Side-chain swaps in a nanobody against a bacterial polyketide cyclase family protein

The surface covered by this nanobody was a largely hydrophobic patch of strands, adjoining loops and a short stretch of helix. It belonged to a bacterial protein of the polyketide cyclase / dehydrase and lipid transport family. All structures and binding outcomes described here were predicted by computation, and none was measured.

Target sequence: MSQSIFAQKSYDYIKYIDEVKGKRTVYTEIDINASPDAVKKIFLEFDQWFKWCKVFPKIEILSGDINDIASKPKLDLTLDFGRKNDPQKAPVNPIITVNSKKVFVWGVYNGILIKAEHVFVFEPTNEGKGTRLIHYETMKGMLSPFLMTNKVKANMAEHYNIMNQDLKNFCENRNQ

Starting nanobody: EVQLVESGGGLVQAGGSLRLSCVASGIPLRNLLVAWYRQPPGNERDWVATIVNGKEVLADSVKGRFTVSRDNAKNTLYLQMNSLEPEDTATYYCWDVWRGIWGQGTLVTVSS

In silico complex, binder last:
Amino acid sequence: MSQSIFAQKSYDYIKYIDEVKGKRTVYTEIDINASPDAVKKIFLEFDQWFKWCKVFPKIEILSGDINDIASKPKLDLTLDFGRKNDPQKAPVNPIITVNSKKVFVWGVYNGILIKAEHVFVFEPTNEGKGTRLIHYETMKGMLSPFLMTNKVKANMAEHYNIMNQDLKNFCENRNQ
Amino acid sequence: EVQLVESGGGLVQAGGSLRLSCVASGIPLRNLLVAWYRQPPGNERDWVATIVNGKEVLADSVKGRFTVSRDNAKNTLYLQMNSLEPEDTATYYCWDVWRGIWGQGTLVTVSS
């Protein structure tokens, strides 16, 4: 099986990004000096998020099996928007819909009203010794114009950039 | 744990009015996105109304007759139904959009 055919079918980062840009999308990226496997291993250690992730200091699996997407693994997220010692549960319980070698996705799927997907892509750089983390959220459906305004997008981008930097710092400190 | 409980359904004459309530518990309503749905007898559930960012969004079939509002202090979402028609007969549900949780529903019957 050709590497180029399989790669294009599984995750065409340029095509996928271009199709999502210009919609209700918040897009961020960051370069991390650690391999994709190392970064994703740290990312999947949910019980360790309190050590690095300011935006989601706690993430728990409520039900299902993260290694079996057919089980519709469901998450409970704890948010911390800068109020010291007062984290609170997020108002959302997304399901994990993709957990592949290079892609992790959680989302909310509610008929015609909303489809929101939070996407992480772990793209290799520096001949596999580095990672470009592509981190974006898309929102579609009837309610999306009311939920993802320009002001909301700017605030979401700020928080996602904080999370990206936190993951970068944690990965690079452990990689050394 | 989030729970939604609808109330206020009943029998009403065509042309009449009825107000439904959806009481949320477990999380403040201001942190939820809750929508009204209805299921007519023998049919699928249809979206009716939502309030999002302080803005009322209504299905075309109920515009001008129904309004949706919230009272955050009472943790309650309301559906005011005016000029009711027999076609409005349905079980009315509230739905937590982000968590995928339904209430138990409240039956509205509109007689001619």

Residues are numbered sequentially along each chain, without an antibody numbering scheme. In the starting model, the nanobody's second binding loop (CDR2) lay against target Leu143, Phe146 and Leu147, and its first loop (CDR1) also reached the two leucines. Its third loop (CDR3) covered strand residues, including target Pro91, Val92, Val108 and Asn110, while its framework met target Leu113 and Met142. Each candidate carried one swap, made in the best design so far and compared with it.

1. The first candidate changed Asn53 to His in CDR2, where the asparagine had formed a hydrogen bond to the backbone of target Phe146. Under this swap, predicted binding was essentially unaffected, and Asn53 stayed. Histidine made the same bond, which suggested that its ring nitrogen could stand in for the amide.

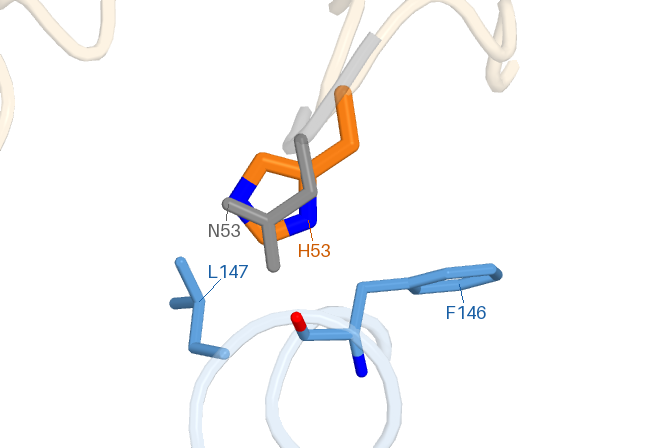
Binder Asn53 to His beside target Phe146 and Leu147, with the old side chain in gray, the new one in orange and target residues in blue. Throughout, dashed lines are the polar contacts of just the one model drawn; the text goes by what most predictions agree on, which may be fewer bonds.

2. Trp98 to Phe altered a CDR3 residue that had nestled among target Val92, Val108, Ile114, Met139 and Leu147. With this swap, the modelled association seemed to hold, and the design was left as it was. Phenylalanine kept the valine and isoleucine contacts, lost the other two, and formed a backbone hydrogen bond with target Asn93. A smaller aromatic ring apparently covered enough of this hydrophobic cluster.

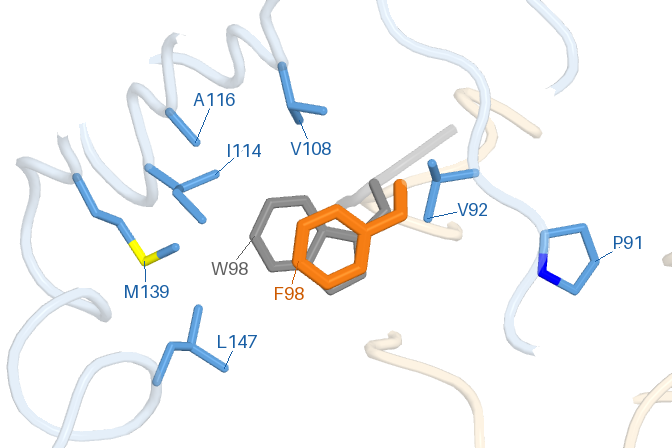
Binder Trp98 to Phe among target Val92, Val108, Ile114, Met139 and Leu147.

3. Arg99 to Tyr replaced a CDR3 residue that had rested on target Pro91 and Asn93 and hydrogen-bonded to the proline's backbone. Computed binding after the swap remained comparable, so Arg99 was retained. Tyrosine kept only the packing against target Pro91, implying that the charge and hydrogen bond were dispensable or that the ring made up for them.

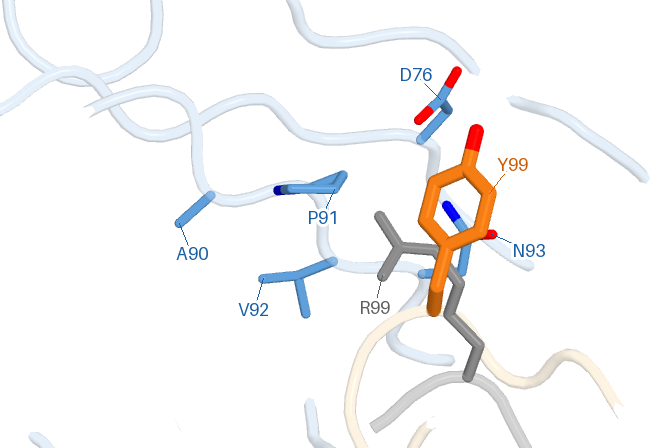
Binder Arg99 to Tyr near target Asp76, Ala90, Pro91, Val92 and Asn93.

4. Asn53 to Leu put a nonpolar side chain in place of the amide that bonded to the backbone of target Phe146. In its presence, predicted binding appeared unaffected, and the swap was not carried forward. Leucine leaned against Phe146 without the bond, so nonpolar contact seemed an adequate substitute here.

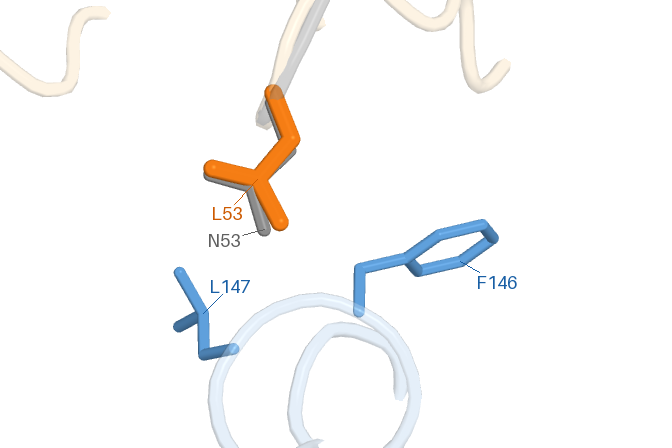
Binder Asn53 to Leu beside target Phe146 and Leu147.

5. Arg99 to Asn shortened the side chain that had lain along target Pro91 and Asn93. Introduced into the best design so far, it produced a predicted loss in binding and was set aside. The complex could not be modelled reliably, leaving the new contacts unknown. Since tyrosine had been tolerated, one tentative explanation was that asparagine offered the proline too little nonpolar surface.

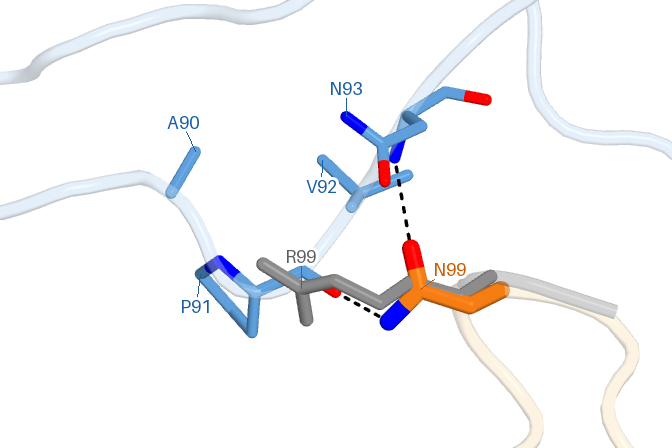
Binder Arg99 to Asn with target Ala90, Pro91, Val92 and Asn93.

6. Lys55 to Thr changed another CDR2 residue in contact with target Phe146. The variant, modelled in complex with the target, was seemingly no different as a binder, and Lys55 remained. Threonine still touched Phe146, so the contact probably needed neither the length nor the charge of lysine.

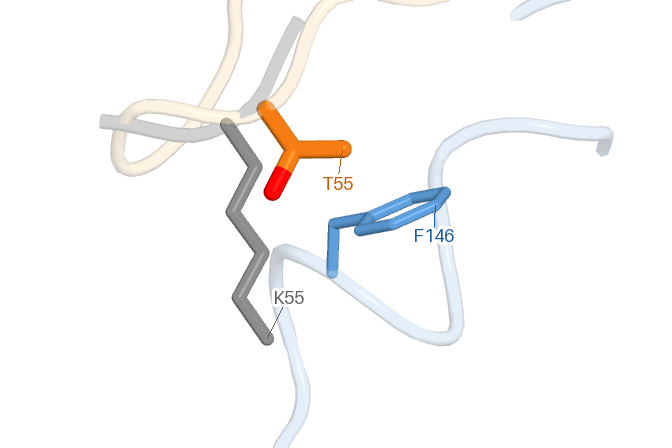
Binder Lys55 to Thr beside target Phe146.

7. Ile27 to Asn placed a polar side chain at a CDR1 position that had made no consistent contact with the target. Under this swap, predicted binding was better, and the candidate became the best design so far. Asparagine only grazed target Lys89, which hardly explained the gain. Removing a hydrophobic, beta-branched residue may have let the loop settle differently.

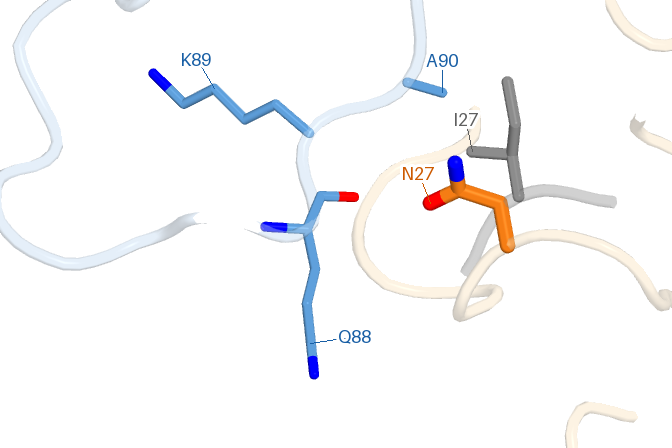
Binder Ile27 to Asn near target Gln88, Lys89 and Ala90.

8. Glu56 to Ile removed a negative charge from CDR2, at a position without any lasting target contact. With this swap, the modelled association seemed to improve, and Ile56 was carried forward alongside Asn27. Isoleucine also stayed clear of the target, so direct contacts did not explain the result. Its preference for an extended backbone might have steadied binder Lys55 and Val57 against target Phe146.

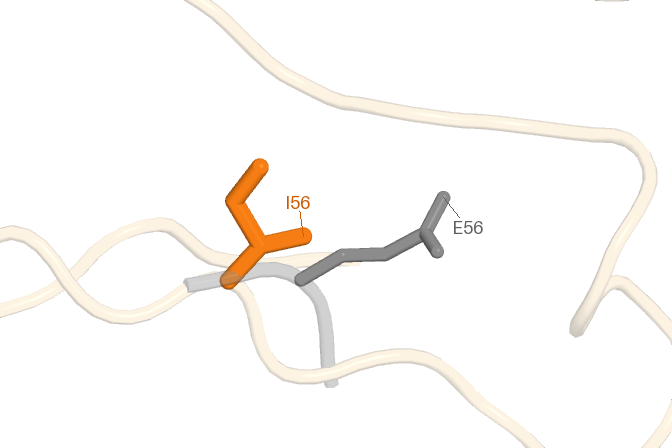
Binder Glu56 to Ile, with no target residue close enough to be drawn.

9. Asn27 to Val changed a residue that by now rested against target Pro91. Computed binding after the swap deteriorated, and Asn27 was kept. Valine merely brushed target Ala90, and packing was lost between binder Asn31 and target Lys89, binder Leu32 and target Pro91, and binder Trp98 and target Ala116. Valine is hydrophobic and beta-branched like the original isoleucine, and such side chains may have disfavored the loop shape that brought CDR1 onto the target.

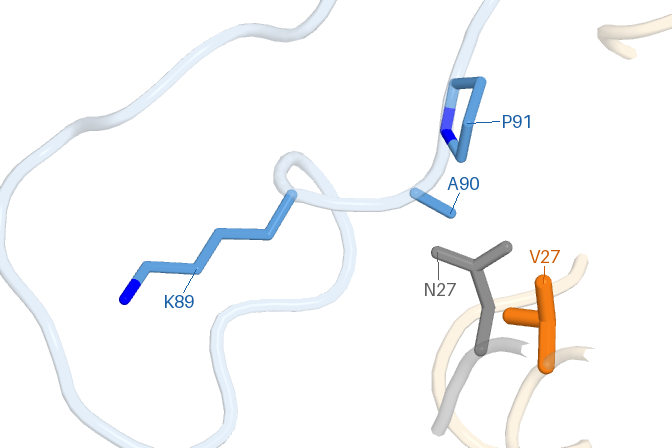
Binder Asn27 to Val near target Lys89, Ala90 and Pro91.

10. Arg30 to Ala truncated a CDR1 side chain that had formed a salt bridge with target Asp86. In the presence of alanine, predicted binding appeared diminished, and Arg30 stayed. Alanine had no stable contact with the target, and binder Asn31 lost its packing against target Lys89. The charge pair probably both attracted the target and held the neighboring part of CDR1 in place.

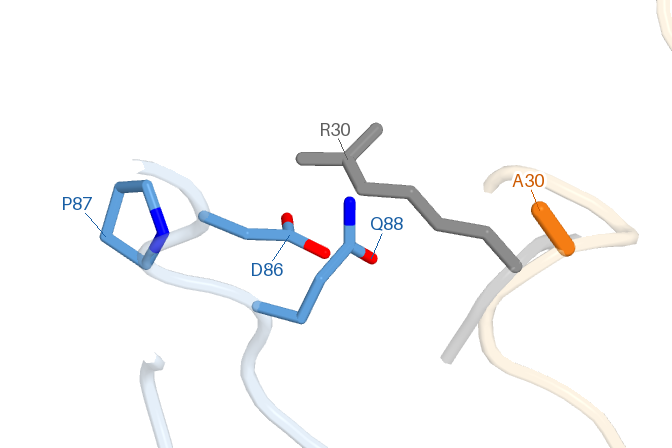
Binder Arg30 to Ala near target Asp86, Pro87 and Gln88.

11. Arg99 to Leu removed the charge from a residue that now lay across target Pro91, Val92 and Asn93. Introduced into the best design so far, it produced no net change in predicted binding and was not adopted. Leucine touched the same residues, although binder Val57 parted from target Leu143. Taken with the tyrosine and asparagine results, this suggested that the hydrocarbon portion of arginine mattered more than its charged tip.

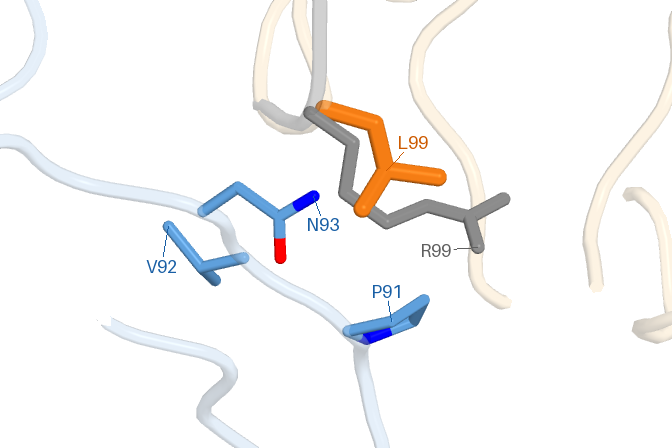
Binder Arg99 to Leu beside target Pro91, Val92 and Asn93.

12. Leu33 to Glu put a carboxylate where CDR1 had touched target Leu147. The variant, modelled in the complex, was seemingly a weaker binder, and Leu33 was retained. Glutamate still reached Leu147, but binder Asn27 shifted from target Pro91 to Ala90, binder Leu32 also left that proline, and binder Asn31 lost its hydrogen bond to the backbone of target Lys89. Binder Arg99 gained a bond to the proline's backbone. The likely cost lay in stripping water from a charge held against a nonpolar surface, together with the disturbance to CDR1.

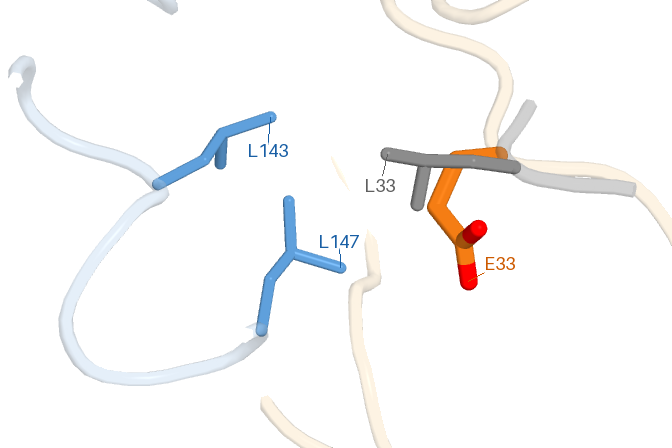
Binder Leu33 to Glu beside target Leu143 and Leu147.

13. Trp98 to Leu replaced the ring that now met target Val92, Val108, Ile114, Ala116 and Leu147, on a residue whose backbone bonded to that of target Asn93. Under this swap, predicted binding was far worse, and Trp98 stayed. Leucine touched only target Pro87 and Val92, and the backbone bond disappeared. CDR1 also lost its packing on target Pro91 and its bond to target Lys89, while binder Val97 and Arg99 gained hydrogen bonds. Because phenylalanine had been tolerated, the cluster appeared to need a broad aromatic ring, with hydrophobicity alone being insufficient.

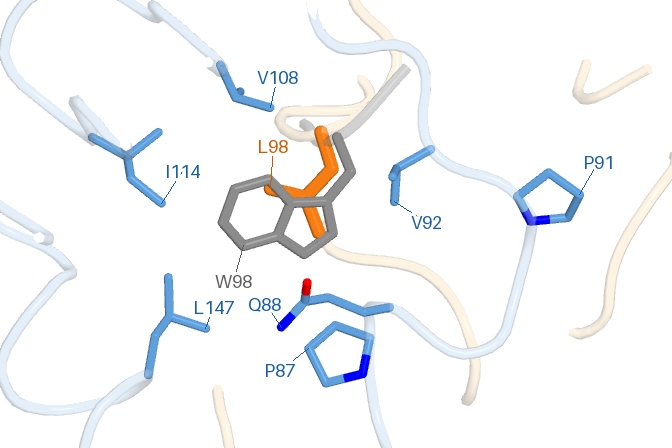
Binder Trp98 to Leu with target Pro87, Val92, Val108, Ile114 and Leu147.

14. Trp95 to His set a smaller, more polar ring at the base of CDR3, where tryptophan had pressed against target Asn110. With this swap, the modelled association seemed to improve, and His95 was carried forward. Histidine formed a hydrogen bond to target Asn110, as did the backbone of binder Val97, while binder Val52 gained contact with target Leu143. The target's amide was probably better served by hydrogen-bonding partners than by a bulky indole.

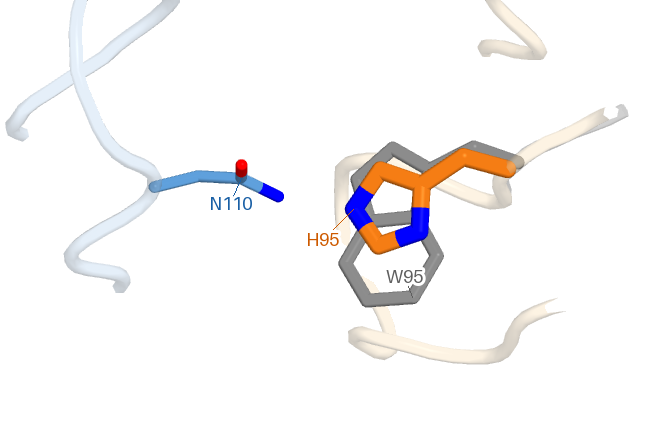
Binder Trp95 to His beside target Asn110.

15. Asp96 to Pro changed the adjacent CDR3 residue, which had made no regular contact with the target. Computed binding after the swap deteriorated sharply, and Asp96 was kept. Proline made no such contact either, but the interface rearranged. Binder Tyr37 left target Leu113 to bond with target Asn110, and binder Trp47 and Val57 picked up target Ile112 and Met142, respectively. Binder Asn31 and Val52 lost their packing against target Lys89 and Leu143. Proline restricts the backbone and lacks an amide hydrogen, so it may have distorted the loop that presented binder His95 and Trp98.

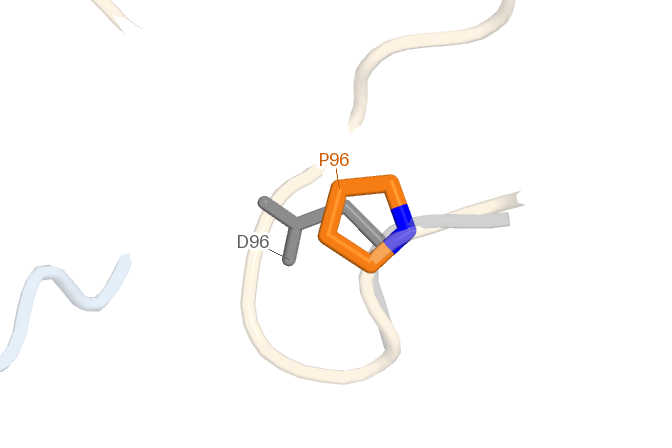
Binder Asp96 to Pro, with no target residue near enough to be shown.

The best design overall was candidate 14, which combined Ile27 to Asn, Glu56 to Ile and Trp95 to His. It was predicted to bind far better than the starting nanobody, and its interface was modelled with confidence.

Final nanobody: EVQLVESGGGLVQAGGSLRLSCVASGNPLRNLLVAWYRQPPGNERDWVATIVNGKIVLADSVKGRFTVSRDNAKNTLYLQMNSLEPEDTATYYCHDVWRGIWGQGTLVTVSS

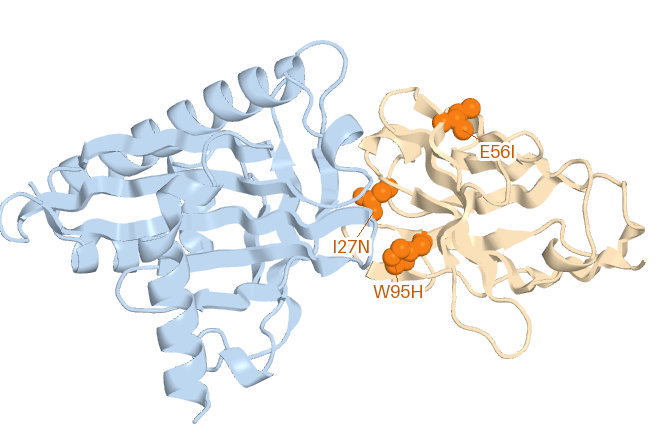
The whole final complex, with the target in pale blue, the binder in pale orange and the side chains that differ from the start as orange spheres.

For this target, the predictions favored a hydrophobic center with well-matched polar contacts around it. The center called for an aromatic ring at binder position 98, facing target Val92, Val108 and Ile114, and a nonpolar residue at position 33, facing target Leu147. Binder Tyr37, Trp47, Thr50, Val52 and Val57 extended this surface but were never varied. Around it, the models favored histidine at binder position 95 to bond with target Asn110, arginine at 30 to pair with target Asp86, and asparagine at 27 beside target Pro91. Isoleucine was preferred to glutamate at binder position 56, for reasons the contacts did not reveal.

Binder positions 53 and 55 tolerated the swaps tried, and position 99 accepted side chains with ample nonpolar surface. The predictions argued against a short polar residue at 99, beta-branched hydrophobic residues at 27, a negative charge at 33 and removal of the salt bridge at 30. They argued most strongly against replacing the aromatic ring at 98 with leucine and against placing proline at 96.